Side-chain replacements in a nanobody directed at hemerythrin

The target was a bacterial hemerythrin: MTPTELLKQEHRSIEEMLQVMEAVCKKLESGEQVSTDDLNNIVEFIKVFADKAHHGKEEDLLFVAMVDAGIPKEGGPVGMMLMEHDMGRNFVKGMGEAIQEYSSGNKEAATKIIENARNYASLLSNHIYKEDNILYPMADMHLSEDKQNELLGEFNIVQSEKIGNETYTRLLDTLNELKEKYLS

The starting nanobody, numbered sequentially along its chain, was: EVQLQASGGGLVQAGGSLRLSCAASGSIDDIDIVAWYRQSPGKERELVAKSAYGFTKEADSVKGRFTISNDAAKNTVDLQMNSLKPEDTAVYYCNANSWRLVRNRGSLDGVWGQGTQVTVSS

The predicted pose of the binder on its target:
């Protein structure tokens, strides 16, 4: 397994959460009640699994290695991905704030939840496509086998020490529960 | 086929303001990222600000003083520089890139405009 193959596996889980998010948006649009626990669990998955773990491995490890191998940072593909990560964080922040208003009884905040969630999903769908099909093949071509093995070891340390293996597994279990609830 | 034209440099007193413009020969909407860089004598080129997909970020050294913005009417990406200091003296460059250019491997660095000199006197 290569570091980009591990990251692609995580993309599949993130894409499933994006599908859950759209199903939730449709329920909110129709005026149906959506559990605030479910909304908070979605945001936790995004903040921890998609951002702290997945984007953290990219920003701190993979992208650093790509730049060291000669791929341009700020004006090139790495810089474009870093900007999209920041945009995603802003949508998640807006989503979290709107969920707090919604939980406090302001049902008008559902519109803000929908807007931020759909903007996030649209951004991330295109982002994942570019990584899977352009950026990760570029990494595979520019990084030596030894460097890729080193990165994979460092990725495992992030998962076990920064996130915690128990937390990582719990987040995937939460995703599966939400999929059964909203996508079945 | 995108060409960039940077303009708006000049001499200004400390505390003053300047507005730099980066004009694109094609539509600015076809560009995924635009960035402003600067290079002072004897130093490496450094990022000043970047704009992509309607989102902006300024370097810490200029945050609160410089603002990057799109001007759709002029088809430019502008850098508004306020509260200028002598240490802001540099040649300023704009750079643009797109996923279309990246997919074509010969364009990893994107397109660079010509530099425009900014000189801030004390």
């Amino acid at each position: 397994m290569t570091p980009t193959e591990l990251l692609k596996q995580e993309h599949r889980s993130i894409e499933e959460m994006l599908q859950v998010m759209e199903a939730v948006c449709k329920k909110l649009e129709s005026g149906e009640q959506v559990s605030t626990d479910d909304l908070n669990n979605i945001v936790e998955f995004i903040k921890v699994f998609a951002d702290k773990a997945h984007h953290g491995k990219e920003e701190d490890l993979l992208f650093v290695a790509m730049v060291d191998a000669g791929i341009p940072k700020e004006g090139g593909p790495v810089g474009m991905m870093l900007m999209e990560h920041d945009m995603g964080r802003n949508f998640v922040k807006g989503m979290g704030e709107a969920i707090q208003e919604y939980s406090s009884g302001n049902k008008e905040a559902a519109t803000k939840i929908i807007e931020n969630a759909r903007n996030y999903a649209s951004l991330l769908s295109n982002h994942i496509y570019k990584e899977d099909n352009i950026l990760y093949p570029m990494a595979d071509m520019h990084l030596s086998e030894d460097k890729q093995n080193e990165l994979l070891g460092e990725f495992n340390i992030v998962q076990s020490e920064k996130i915690g293996n128990e937390t990582y597994t719990r987040l995937l279990d939460t995703l599966n529960e939400l999929k059964e609830k909203y996508l079945s | 086929e995108v060409q960039l034209q940077a303009s708006g440099g000049g001499l200004v007193q400390a505390g003053g303001s300047l507005r730099l413009s980066c004009a694109a020969s094609g539509s600015i909407d076809d560009i995924d990222i635009v960035a402003w860089y600067r290079q002072s004598p004897g130093k490496e080129r450094e990022l000043v600000a970047k704009s992509a997909y309607g989102f902006t970020k300024e370097a810490d050294s200029v945050k609160g003083r410089f603002t990057i913005s799109n001007d759709a009417a002029k088809n430019t990406v502008d850098l508004q520089m306020n509260s200028l200091k002598p240490e802001d003296t540099a040649v300023y460059y704009c750079n643009a890139n797109s996923w279309r250019l990246v997919r074509n491997r010969g364009s990893l660095d994107g397109v660079w405009g010509q530099g425009t000199q900014v000189t801030v006197s004390s």

All structures and binding outcomes described here are computer predictions, not measurements.

The first step was Ala52→Leu in CDR2, and the resulting complex was predicted to be much tighter than the starting one. Alanine had reached only target Met83, whereas leucine lay against both Met80 and Met83, probably filling space over these nonpolar helical residues. Binder Tyr53 also gained a hydrogen bond to target Lys130, although a few contacts elsewhere were lost. This variant became the baseline.

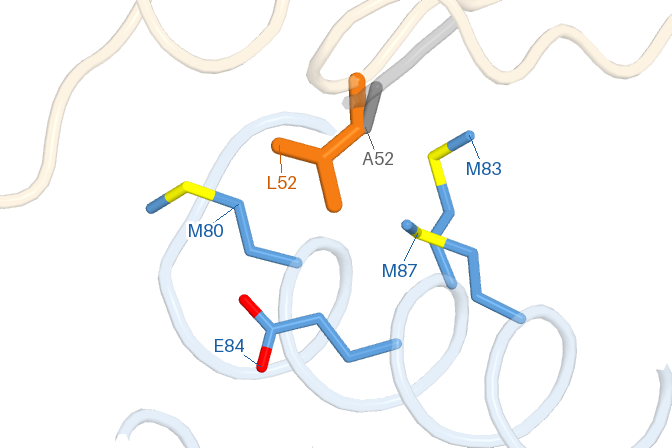
Ala52→Leu beside target Met80 and Met83, with the old side chain in gray, the new one in orange and target residues in blue. The close-ups each come from a single predicted structure, whose polar contacts are dashed; the text follows the consensus of the predictions, so the two can differ.

The second step combined Lys50→Arg and Leu52→Ile in CDR2 with Ser98→Arg in CDR3. Next to the baseline, this variant was predicted to bind far worse. Binder Lys50 had formed a salt bridge with target Glu74, Leu52 had covered the two methionines, and Ser98 had only grazed target Met80. No reliable binding arrangement emerged, so the responsible replacement could not be identified.

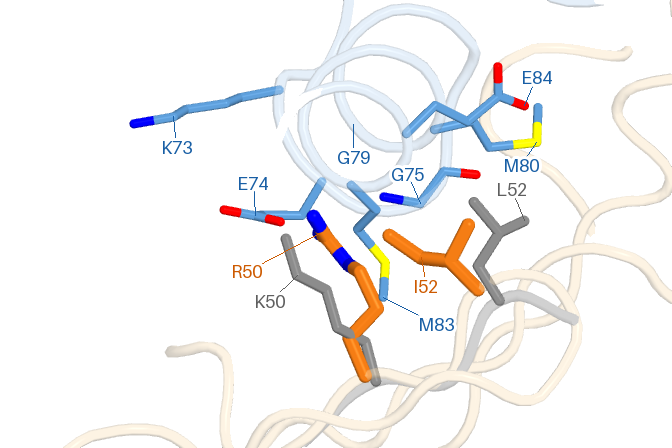
Leu52→Ile and Lys50→Arg, overlaid on the baseline pose near target Glu74, Met80 and Met83.

Leu52→Phe, Phe55→Trp and Lys57→His came next, all in CDR2. Against the target, this form performed far worse than the baseline in the prediction, and it could not be placed with confidence. Larger rings may have crowded the helix carrying target Met83 and Met87, while the mostly neutral histidine would be a poor substitute for lysine in the salt bridge with target Asp86.

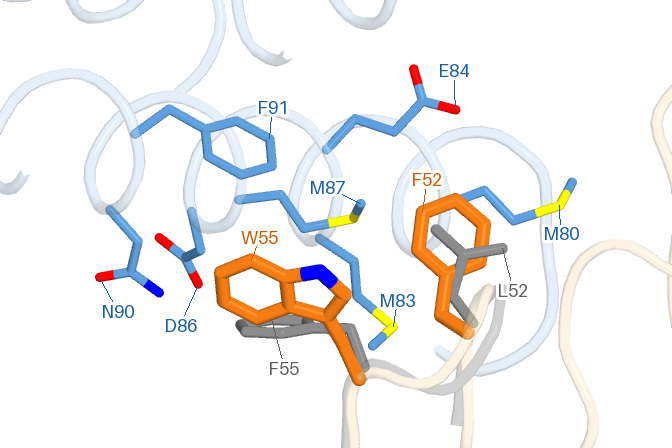
Leu52→Phe and Phe55→Trp near target Met80, Met83, Asp86 and Met87.

Phe55→Tyr was then tested alone and was read as a probable gain in affinity. The ring kept its contacts with target Met83, Asp86 and Met87 and added a hydrogen bond to target Asn90. A hydroxyl plausibly suited this spot, where the methionine surface gave way to polar residues. Tyr55 was carried forward.

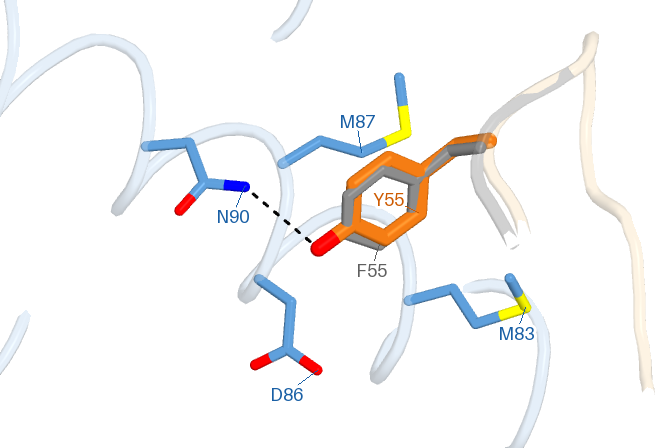
Phe55→Tyr beside target Met83, Asp86, Met87 and Asn90.

The fifth step, Ser51→His and Leu52→Glu in CDR2 with Asn97→Arg in CDR3, appeared highly detrimental to predicted binding. No dependable structure resulted. Glutamate would have brought a charge onto target Met80 and Met83, and arginine displaced an asparagine that had hydrogen-bonded to the backbone of target Gly75. Either could have been costly, as could the added bulk at binder position 51.

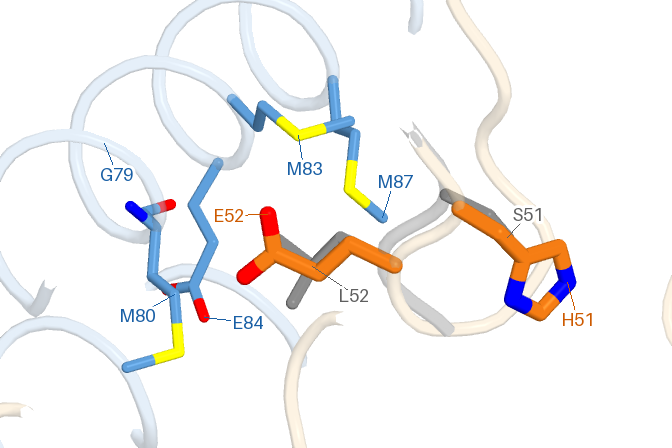
Leu52→Glu and Ser51→His, overlaid on the baseline pose near target Met80, Met83 and Glu84.

With Ile33→Phe in CDR1, Leu52→Ile in CDR2 and Asp109→Tyr in CDR3, the complex was predicted to be tighter than with the baseline. Binder Phe33 retained target Met80 and Met83 and extended to Gly75 in the adjoining loop. Ile52 covered the same methionines as leucine, and Tyr109, like aspartate, rested against target Pro72. Broader nonpolar coverage may have helped, but no single replacement could be credited. All three entered the baseline.

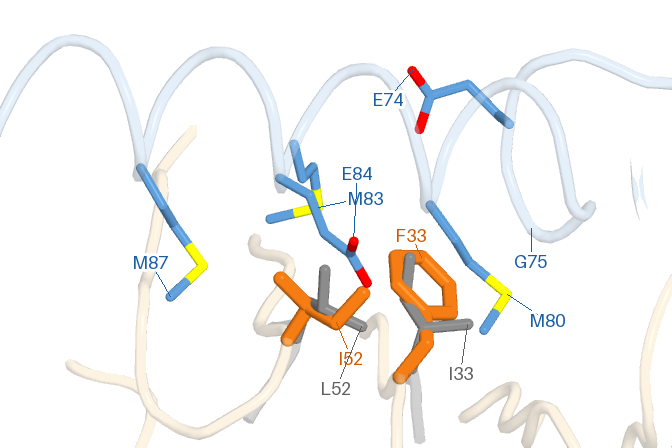
Leu52→Ile and Ile33→Phe beside target Gly75, Met80 and Met83.

The seventh step made Phe33→Thr, Lys50→Asn and Trp99→Val, one in each CDR. This variant was expected to bind much less well than the baseline. Binder Trp99 had spanned target Pro77, Met80, Met81, Lys130 and Ile134, but in a shifted pose valine touched only Asn126. Asparagine lost the salt bridge to target Glu74, and threonine kept only Met80. Shrinking three contact residues together probably left too much surface uncovered.

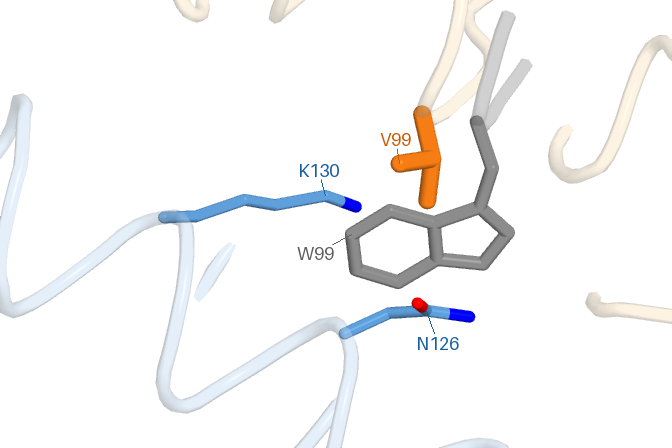
Trp99→Val near target Asn126 and Lys130, with the old binder overlaid on the new pose.

The form bearing only Asn97→Glu in CDR3 was computed to perform far worse than the baseline, and no credible pose was found. Asparagine had touched target Met80 and hydrogen-bonded to the Gly75 backbone. Glutamate is longer, cannot donate a hydrogen bond when ionized, and would bring negative charge near target Glu74, any of which might explain the result.

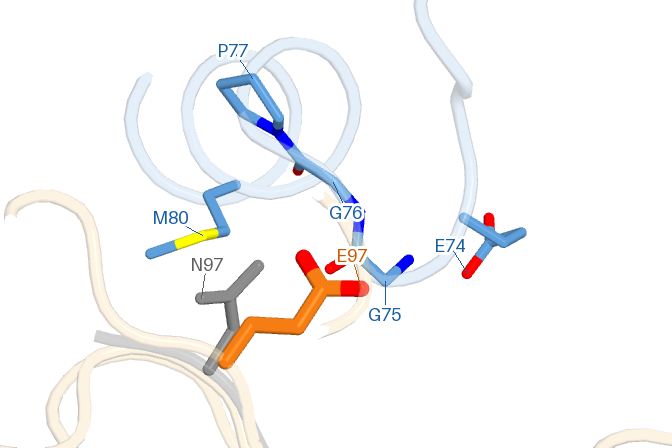
Asn97→Glu, overlaid on the baseline pose near target Glu74, Gly75 and Met80.

Ile52→Tyr in CDR2, together with Arg103→Gly and Leu108→Phe in CDR3, was judged a probable large loss in affinity. The binder shifted, and all three residues found new partners: Tyr52 hydrogen-bonded to target Glu84 and Lys130, the Gly103 backbone bonded to Tyr129, and Phe108 met Gly76, Pro77 and Met80. However, binder Lys50 lost its salt bridge to target Glu74, and binder Tyr53 its bond to Glu84. The new hydrogen bonds evidently did not compensate, although the contacts did not single out a cause.

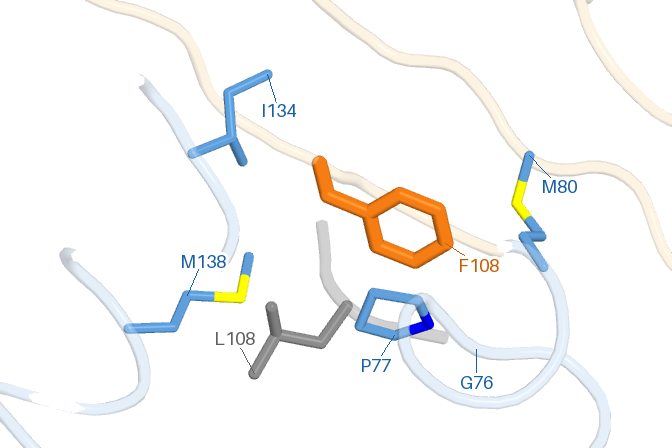
Leu108→Phe near target Gly76, Pro77 and Met80, with the old binder overlaid on the new pose.

The tenth step, Phe33→Thr, Tyr53→Asn and Arg103→Phe, appeared strongly unfavorable for predicted binding. Tyr53 in CDR2 had lain against target Glu84 and Met87 and hydrogen-bonded to Glu84 and Lys130, whereas the short asparagine made no lasting contact. Thr33 again kept only target Met80, and Phe103 simply took over the contact with Ile134. The lost reach at binder position 53 was a plausible contributor, though it was not isolated.

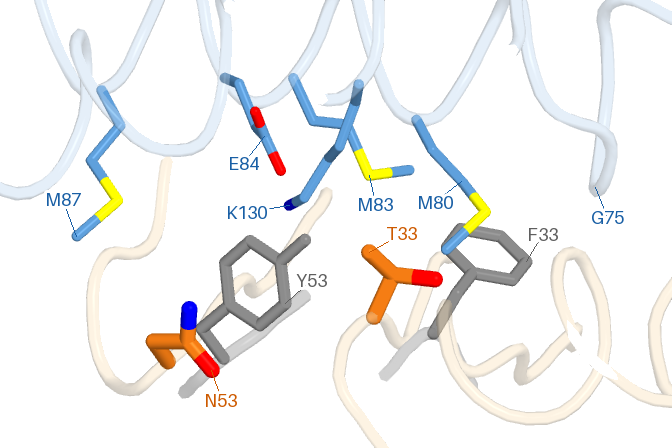
Phe33→Thr and Tyr53→Asn near target Met80, Glu84, Met87 and Lys130.

With Phe33→Lys alone, the complex was predicted to be far looser than with the baseline, and its geometry was uncertain. The CDR1 ring had sat against target Gly75, Met80 and Met83. None of these offers a countercharge, so burying a lysine there was probably expensive.

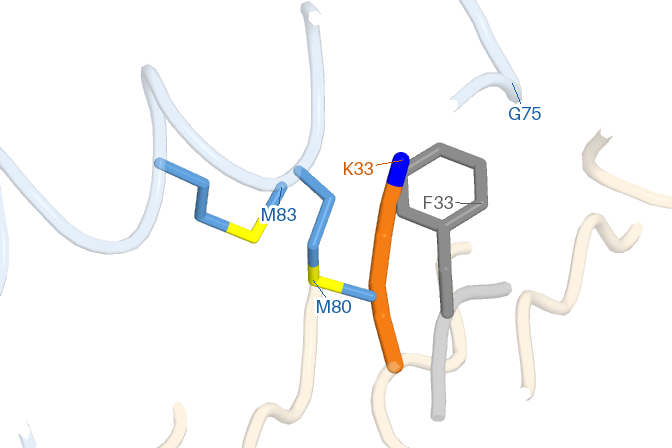
Phe33→Lys near target Gly75, Met80 and Met83.

Next to the baseline, the Tyr55→Asn variant was modelled as binding far worse, with no trustworthy pose. Tyrosine had rested on target Asp86 and Met87 while hydrogen-bonding to Asn90. Asparagine can also form hydrogen bonds, but it presumably lacked the length and flat surface that both phenylalanine and tyrosine had supplied.

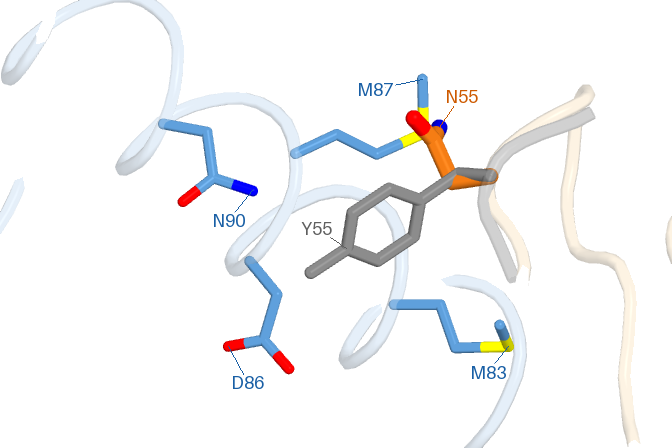
Tyr55→Asn, overlaid on the baseline pose near target Asp86, Met87 and Asn90.

The thirteenth step joined Tyr53→Gln with Trp99→Met and Leu108→Phe. Against the target, this form was predicted to outperform the baseline. The binder settled in a different pose, where Gln53 left target Glu84 for Leu123 and Asn126, hydrogen-bonding to the latter. Met99 kept the same partners as tryptophan, suggesting that a long, flexible nonpolar chain could serve in place of the ring. Phe108 exchanged target Pro72 and Met138 for Gly76, Pro77 and Met80. Binder Lys50 now paired with target Asp86 instead of Glu74, and binder Tyr55 bonded to Asn119. The three replacements were carried forward, their separate contributions unresolved.

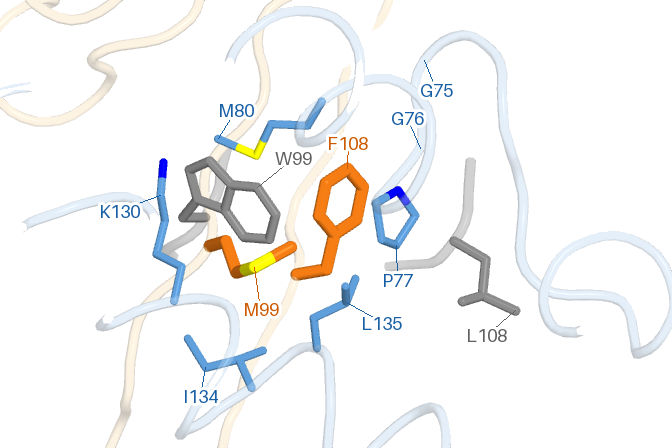
Trp99→Met and Leu108→Phe beside target Gly76, Pro77, Met80, Lys130 and Ile134.

Lys50→Arg, made on its own, was read as a probable loss in affinity. Arginine preserved the salt bridge with target Asp86 and the contact with Met83, but gave up lysine's hydrogen bond to the Met83 backbone and its contact with Met87. Several contacts elsewhere also disappeared. Charge alone thus seemed insufficient, and the slimmer lysine probably fitted the helix better.

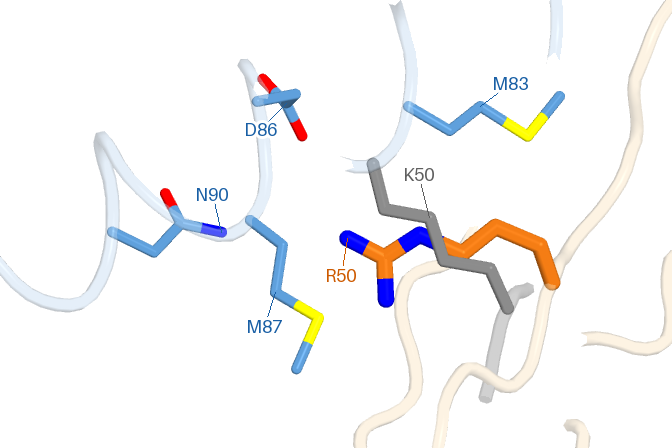
Lys50→Arg beside target Met83, Asp86 and Met87.

Ser98→Lys, Arg100→His and Leu101→Tyr, all in CDR3, appeared very damaging to predicted binding. Lys98 made no stable contact, His100 skimmed target Ile134 as arginine had, and Tyr101 kept leucine's partners, target Tyr129, Asn133 and Ile134. Binder Gln53 lost target Leu123, and binder Asn97 lost Met80, but these modest changes did not explain so large a decline.

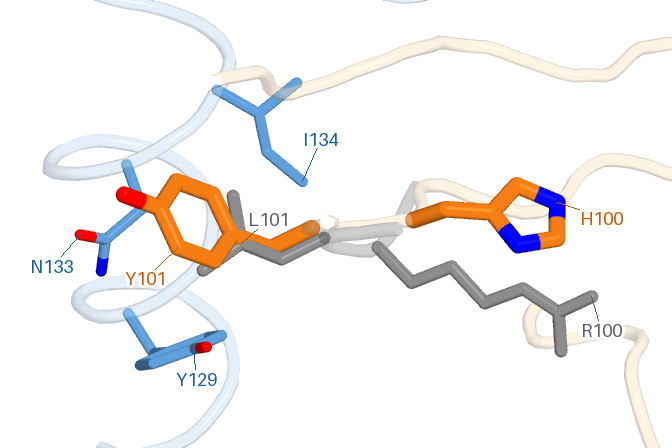
Leu101→Tyr and Arg100→His near target Tyr129, Asn133 and Ile134.

With Ile52→His, Tyr55→Leu and Leu101→Thr, the complex was expected to be much looser than with the baseline, and no convincing arrangement was obtained. Histidine brought a polar ring to a site facing target Met83, Glu84 and Met87. Leucine could not reproduce tyrosine's hydrogen bond to target Asn119, and threonine offered less nonpolar surface to target Tyr129 and Ile134. Any of these may have contributed.

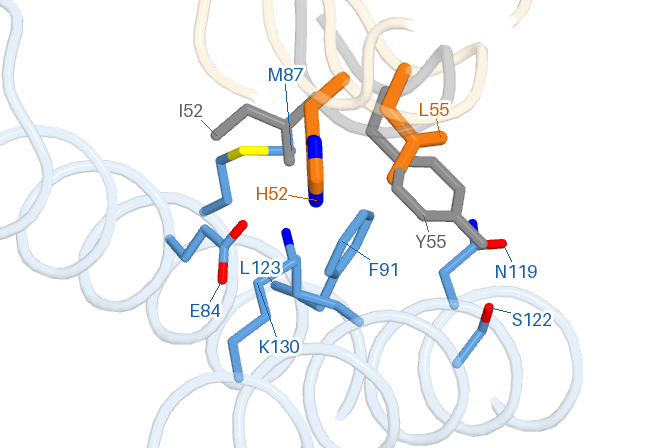
Ile52→His and Tyr55→Leu near target Glu84, Met87, Phe91 and Asn119.

Phe33→Thr was then examined alone, and the variant was predicted to bind about as well as the baseline, which was retained. Threonine kept target Met83 but lost Met80, which neighboring binder Asp32 picked up. The ring therefore seemed dispensable in this pose. This cautioned against blaming Thr33 for the seventh and tenth steps, although those had started from a different pose.

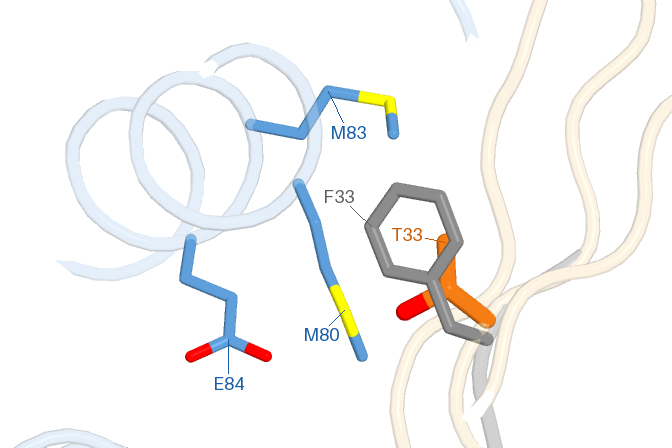
Phe33→Thr beside target Met80, Met83 and Glu84.

The best design overall came from the thirteenth step and was predicted, with a confidently modelled interface, to bind far better than the starting nanobody. It carried Ile33→Phe, Ala52→Ile, Tyr53→Gln, Phe55→Tyr, Trp99→Met, Leu108→Phe and Asp109→Tyr.

Its sequence was: EVQLQASGGGLVQAGGSLRLSCAASGSIDDIDFVAWYRQSPGKERELVAKSIQGYTKEADSVKGRFTISNDAAKNTVDLQMNSLKPEDTAVYYCNANSMRLVRNRGSFYGVWGQGTQVTVSS

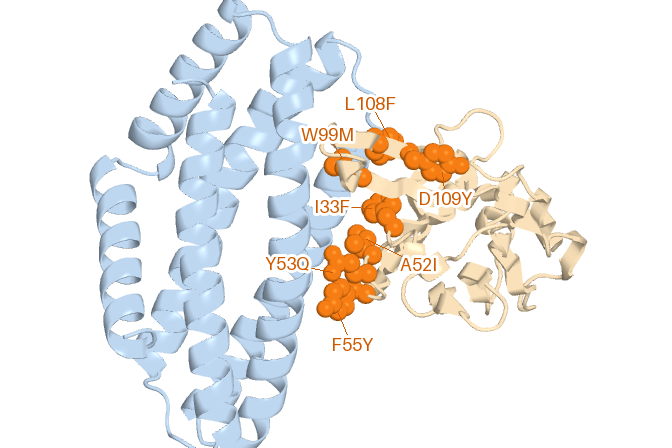
The final complex, with the target in pale blue, the binder in pale orange and side chains differing from the start as orange spheres.

Overall, the predictions favored nonpolar coverage of target Met80, Met83 and Met87, continuing across Pro77 and Met81 to Ile134. On the binder, this meant leucine or isoleucine at position 52 and a large nonpolar residue, methionine or tryptophan, at 99, with Leu101 and Phe108 completing the surface in the best design. Position 33 accepted phenylalanine or, in the final pose, threonine. Around this patch, the favored design placed tyrosine at 55 to combine packing with a hydrogen bond, glutamine at 53 to reach target Asn126, and lysines at 50 and 57 to pair with target Asp86, while keeping asparagine at 97.

The predictions disfavored charged residues against the methionines and the adjoining loop, as with binder Lys33 and Glu97, as well as asparagine at 55 and arginine at 50. Rings or glutamate at 52, valine at 99 and asparagine at 53 also appeared best avoided, although these were tested only alongside other replacements.